Side-chain substitutions in a minibinder against an Anisakis simplex aminoacylase

The target was a protein from Anisakis simplex, possibly a single domain, annotated as an aminoacylase by orthology to an S. mansoni protein. Its site comprised an exposed strand, an adjacent helix and nearby loops, which the 70-residue binder met with a strand and two helices.

Target sequence: MGNVARGVRIQVKCRGQPGHGSLFIEDTAAEKLQRVINSFLAFRAEQKKIFDSDPEQSVGKMITVNLTKIEGGSQVNVVPTELTACAW

Starting binder: NPLSLSEELERIRLEGRAIPRIIADIYRRLPPSDKDIAITNFVPASAPREITELYESVVEDARAFVRLLQ

The two are predicted to dock like this:
Amino acid sequence: MGNVARGVRIQVKCRGQPGHGSLFIEDTAAEKLQRVINSFLAFRAEQKKIFDSDPEQSVGKMITVNLTKIEGGSQVNVVPTELTACAW
Amino acid sequence: NPLSLSEELERIRLEGRAIPRIIADIYRRLPPSDKDIAITNFVPASAPREITELYESVVEDARAFVRLLQ
């Protein structure tokens, strides 16, 4: 029988300049997404470090953060206006 | 092995304190015009009322924090 999960979902939609992929497009959604991903992963690493250093190391008190979905884009040759990261 | 109700409520409170920190860090890296943040929960109908109510509170507080930072 499958597990019933419960928790909080954080969705971040990043907006950037669109354009044709053959051009040098600045201020892209992907560059914005990179910063968001870095924020989630930094928090995750800090939580792991804190819990690894805890002499009691209670797994039930460990806060996990996982990036579970990255989505966006429609055509391979088009820089999109929006990309989305979801964390759980 | 499974968390007791009290232990699960404590874990949710820890999540509730952590979420504003993550949101604040994202806002430090990107201005409001460059992003939208949506916070939701998933709590099955079978969950104890205390669990459901606490998650609702955590999510609403996080949403209020997002509105404050805009």

All structures and binding outcomes here were computed, and none was measured. Each round altered the incumbent, the best binder up to that point, and was compared with it.

Round 1. I26→V shortened a residue in the binder's first helix that rested against target V36 and F40. The variant was predicted to bind more weakly and was dropped. Valine only grazed target V12, V36, S39 and F40, suggesting that it left this hydrophobic patch underfilled. Binder D34 also came near the like-charged target D27.

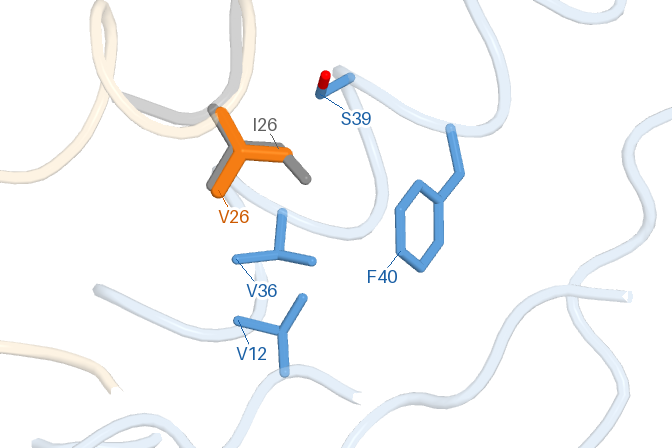
Binder I26→V near target V12, V36, S39 and F40, with the old side chain gray, the new one orange and target residues blue. In every panel, a dashed line is a polar contact in that particular model; the description keeps to bonds found in a majority of the models.

Round 2. K35→M altered a binder strand residue whose backbone hydrogen-bonded to target R15. It scored above the starting design and became the incumbent. Methionine kept that bond and added contact with target V12. An uncharged chain probably suited this hydrophobic neighbor, and it removed a positive charge near target K13 and R15.

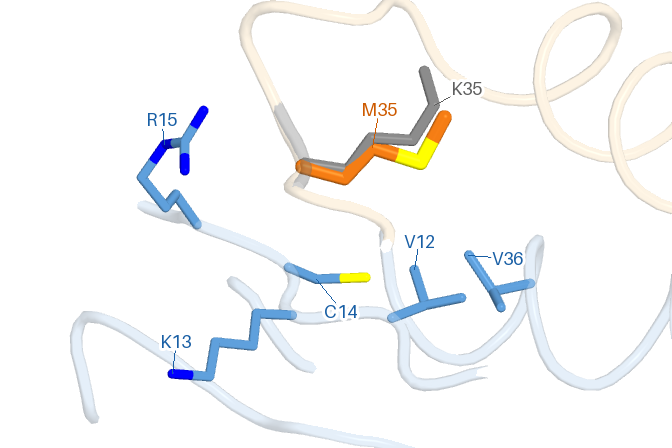
Binder K35→M beside target V12, K13, C14 and R15.

Round 3. F42→E replaced a binder strand residue that touched target V4 and W88 and paired with the backbone of target G7. The substitution was predicted to be neutral and was not kept. Glutamate preserved the G7 pairing and W88 contact, lost V4 and formed a salt bridge with target R9. The ion pair may only have offset the loss of the ring.

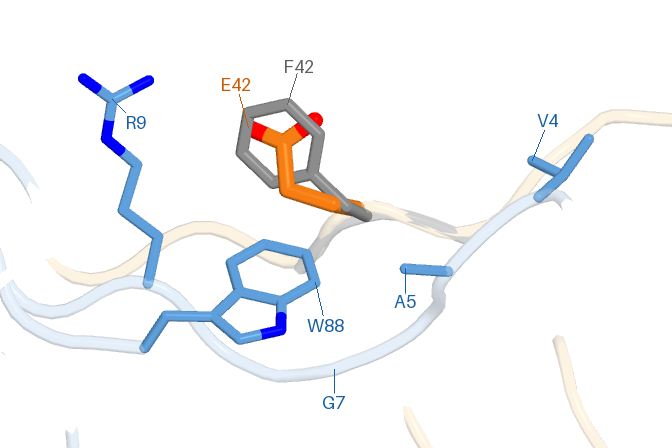
Binder F42→E among target V4, G7, R9 and W88.

Round 4. I26→Y was combined with L30→E. The isoleucine had contacted target V36 and F40, and the leucine, in the following loop, target K32 and R35. Predicted binding was far weaker, and both were discarded. Tyrosine reached target V12, V36, S39 and F40, while glutamate kept K32 and formed a salt bridge with R35. However, binder M35 lost its bond to target R15, and binder D34 approached target D27. Crowding by the ring or poor accommodation of the new charge could explain the result, but the two were not separated.

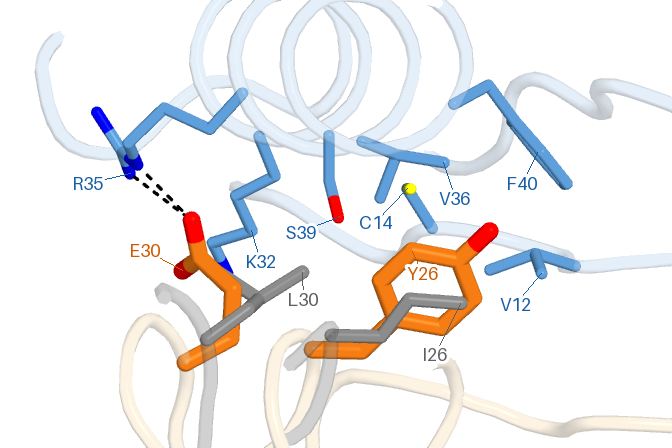
Binder I26→Y and L30→E with target V12, K32, R35, V36, S39 and F40.

Round 5. E15→K changed a first-helix residue touching target I63, and D36→T a strand residue that paired with the backbone of target K13 and formed a salt bridge with target R15. Together they were predicted to be beneficial and were carried forward. Lysine retained I63 and hydrogen-bonded to the backbone of target T64. Threonine kept the pairing and hydrogen-bonded to R15. Binder R11, A18 and I22 gained contacts with target G60, I63 and V65, respectively. Closer seating of the helix may have helped, though neither substitution could be credited alone.

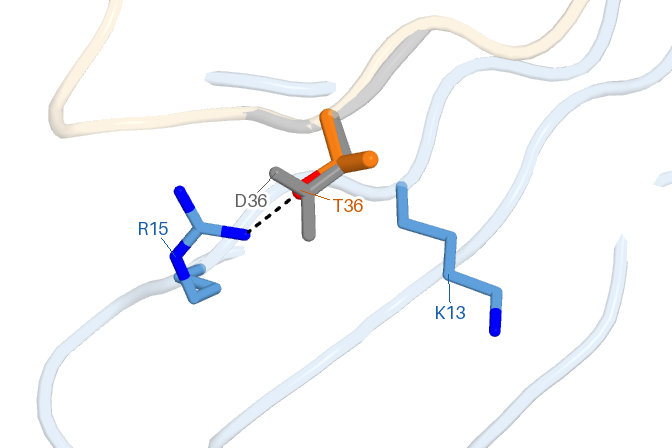
Binder D36→T opposite target K13 and R15.

Round 6. F42→L removed the binder ring that now lay against target R9 and W88, at the position paired with target G7. The variant scored level with the incumbent, which was retained. Leucine lost R9 but held G7 and W88, suggesting that an aromatic side chain was unnecessary.

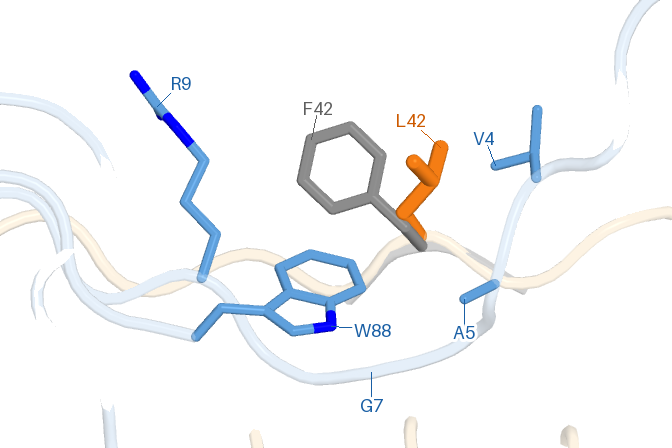
Binder F42→L near target G7, R9 and W88.

Round 7. M35→I introduced branching where the binder's methionine touched target V12 and its backbone bonded to target R15. The predicted effect was neutral, so methionine stayed. Isoleucine kept both interactions and also reached target C14. Either hydrophobic side chain apparently covered this spot adequately.

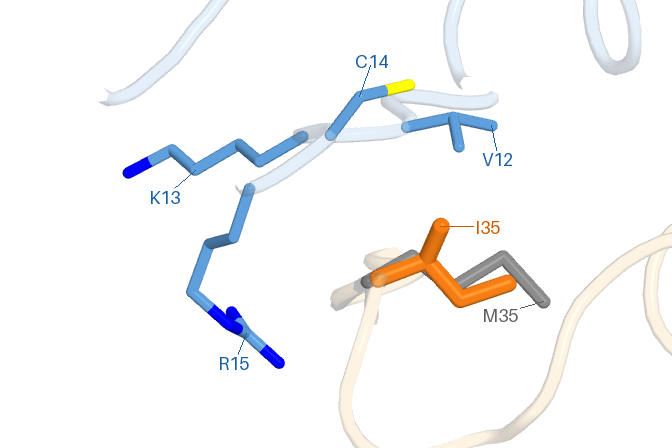
Binder M35→I alongside target V12, C14 and R15.

Round 8. F42→H was paired with A47→I in a binder loop. The phenylalanine had contacted target G7, R9 and W88, and the alanine target R6. Predicted binding was essentially unchanged, and neither was adopted. Histidine retained G7 and W88. Isoleucine touched R6 while binder I51 lost it, so the added bulk may simply have exchanged one contact for another.

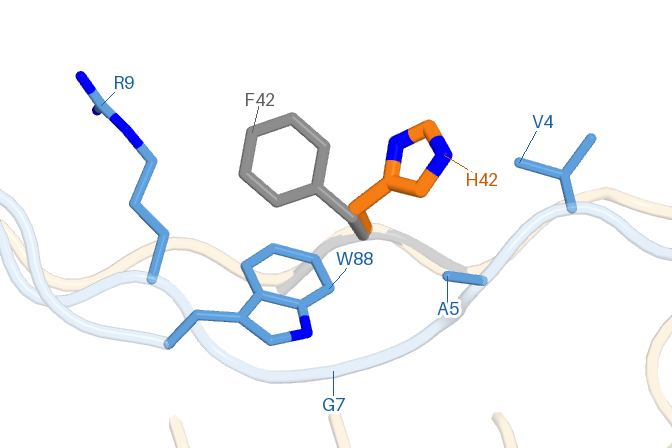
Binder F42→H near target G7, R9 and W88.

Round 9. I26→G removed the binder side chain lying against target V36 and F40. The variant scored far below the incumbent and was dropped. Glycine made only marginal contact with target S39, and binder R11, I22 and D25 lost interactions with target G60, V65 and S39, respectively. An empty hydrophobic space probably compounded glycine's tendency to destabilize helices.

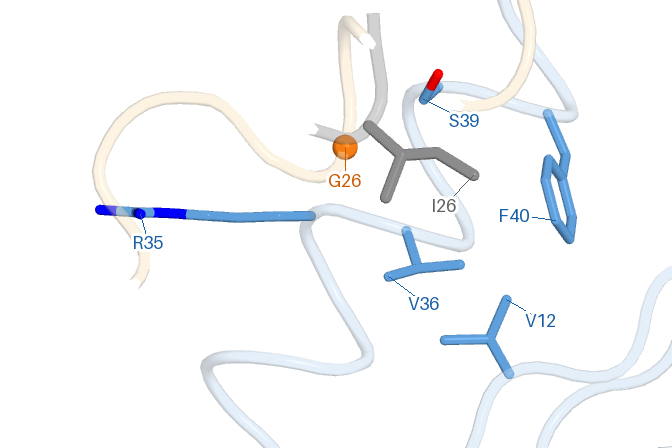
Binder I26→G facing target V36, S39 and F40.

Round 10. S33→A, in a binder loop, accompanied M35→I. Both original residues bonded to target R15 through their backbones, and methionine also touched target V12. The pair was predicted to be neutral and was set aside. Both bonds survived, and isoleucine again contacted target V12 and C14. The serine hydroxyl appeared dispensable, as expected for a main-chain interaction.

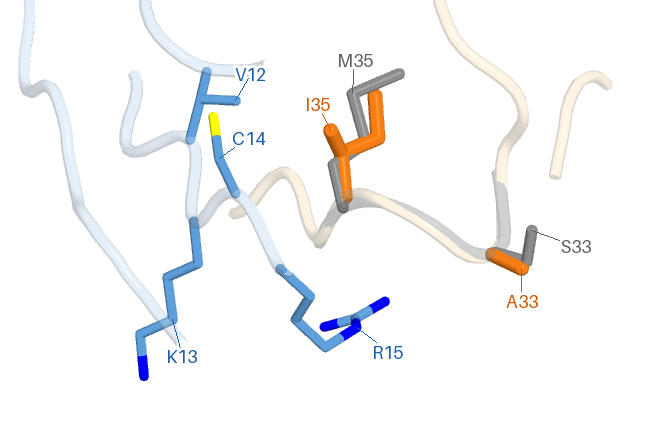
Binder S33→A and M35→I beside target V12, C14 and R15.

Round 11. I26→M placed a longer, unbranched chain where the binder's isoleucine met target V36 and F40. It scored about the same as the incumbent, and isoleucine remained. Methionine preserved both contacts and extended to target V12. Unlike valine and glycine, it apparently supplied enough hydrophobic volume.

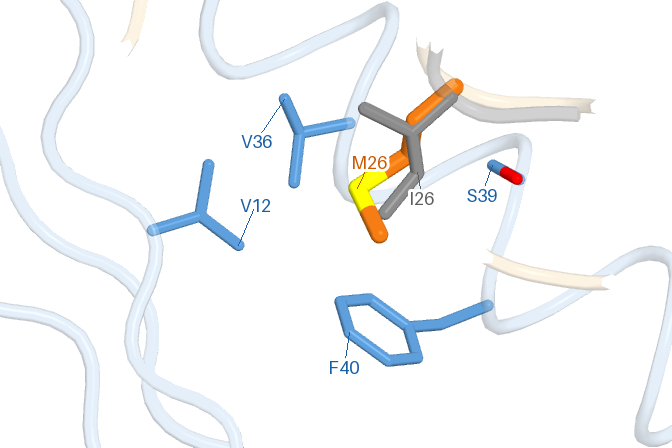
Binder I26→M against target V12, V36 and F40.

Round 12. L14→M changed a first-helix residue touching target I63, and N41→W a strand residue that only brushed target G7 and V8. Predicted binding hardly moved, and the incumbent stood. Methionine added target K61, but tryptophan remained peripheral despite its size. Losses elsewhere, including the bond from binder R11 to target G60, may have canceled any gain.

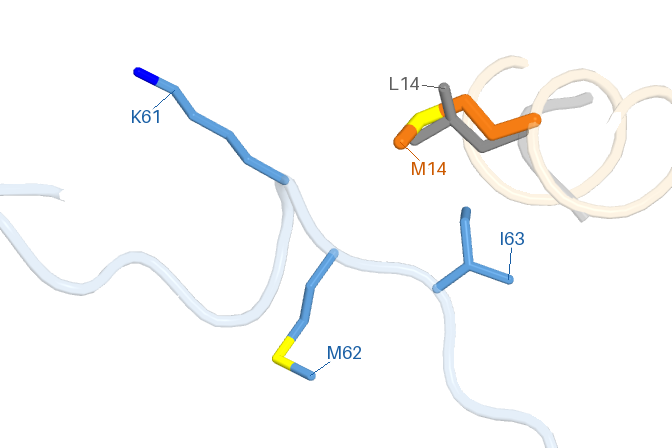
Binder L14→M next to target K61, M62 and I63.

Round 13. A18→L enlarged a first-helix residue that contacted target F43 and I63. This variant was predicted to bind more tightly and became the incumbent. Leucine touched target F43 and Q47, although no longer I63. Binder R21 gained target F43, while binder R11 met target I63 and moved its hydrogen bond from the backbone of target G60 to that of M62. Leucine probably filled space beside the F43 ring that alanine had left open.

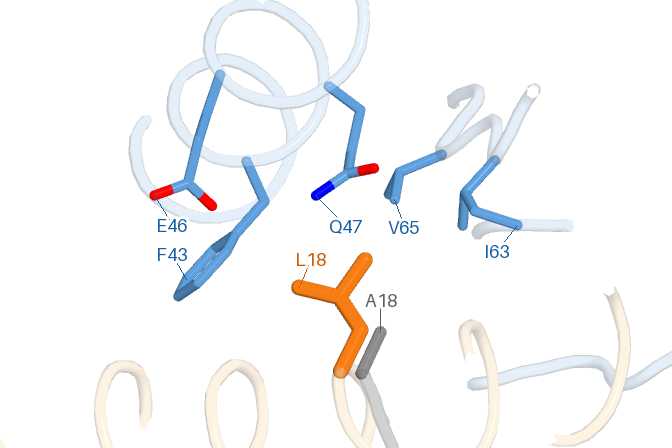
Binder A18→L among target F43, E46, Q47, I63 and V65.

Round 14. R29→A shortened a first-helix residue touching target R35 and S39, while T36→V replaced the strand residue bonded to target K13 and R15. The combination was predicted to be deleterious and was not retained. Alanine kept only R35. Valine maintained backbone pairing with K13 but lacked the hydroxyl to bond with R15, and binder R11 lost target M62 and I63. Either substitution could have been responsible.

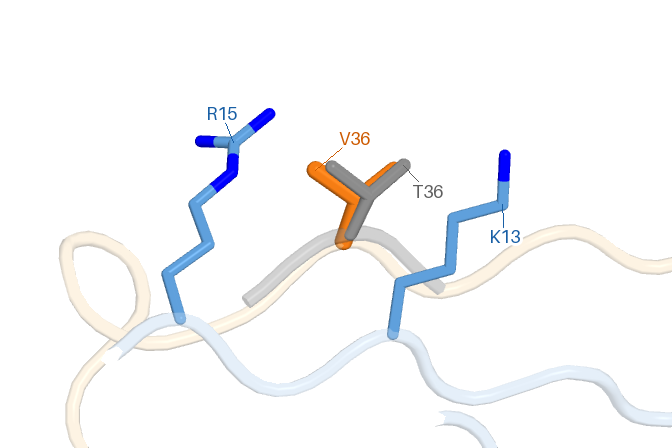
Binder T36→V opposite target K13 and R15.

Round 15. L30→V trimmed the binder loop residue lying against target K32 and R35. The variant scored on a par with the incumbent and was not adopted. Valine maintained both contacts, so a smaller hydrophobic group seemed sufficient beside these long, basic side chains.

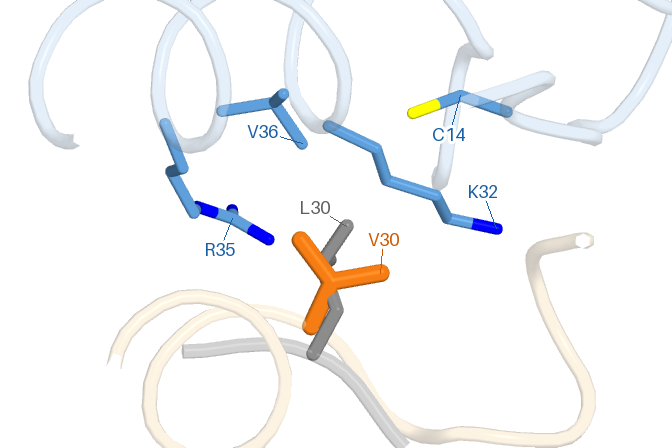
Binder L30→V near target K32, R35 and V36.

Round 16. F42→L was retested on the current incumbent, whose phenylalanine contacted target G7, R9 and W88. It was again predicted to be neutral, and phenylalanine stayed. Leucine lost only R9. Like glutamate and histidine, it preserved the G7 backbone pairing, which probably mattered more than side-chain identity.

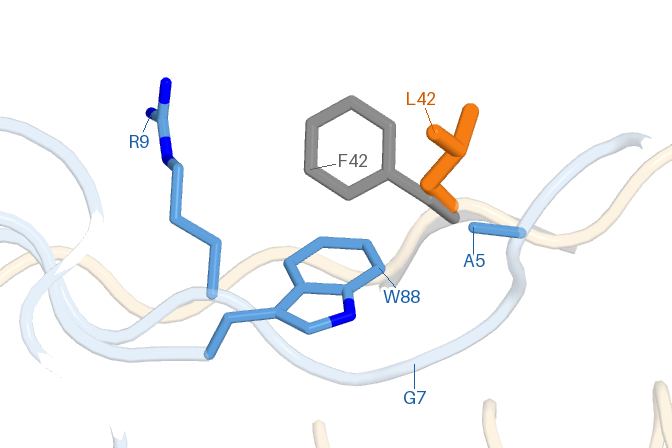
Binder F42→L beside target G7, R9 and W88.

The best design emerged from round 13 and carried E15→K, A18→L, K35→M and D36→T. It was predicted to bind far more tightly than the starting binder, and its interface was modelled with confidence.

Final binder: NPLSLSEELERIRLKGRLIPRIIADIYRRLPPSDMTIAITNFVPASAPREITELYESVVEDARAFVRLLQ

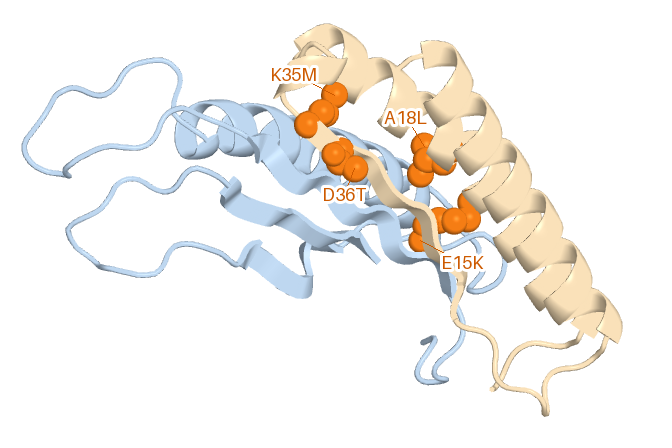
The final complex, with the target pale blue, the binder pale orange and side chains that differ from the start as orange spheres.

Overall, the predictions favored a binder that paired with the target's exposed strand and covered the hydrophobic surface beside it. Binder residues 34, 36, 38, 40 and 42 formed backbone bonds with target R15, K13, Q11, R9 and G7, respectively. Binder I19, I22, I37 and I39, which were never varied, covered target V8, I10, V12 and F40.

The clearest modelled preferences were hydrophobic: isoleucine or methionine at binder position 26 against target V36 and F40, methionine or isoleucine at 35 against target V12, and leucine rather than alanine at 18 against target F43. Binder K15, T36 and R29, reaching target T64, R15 and S39, respectively, were favored too, though only on evidence from paired substitutions. Binder position 42 was permissive, and 30 accepted valine.

The predictions argued against shrinking binder position 26, combining Y26 with E30, or combining A29 with V36. Neither variant that introduced a salt bridge through its new side chain improved predicted binding, so the target's basic residues alone were little reason to add acidic ones.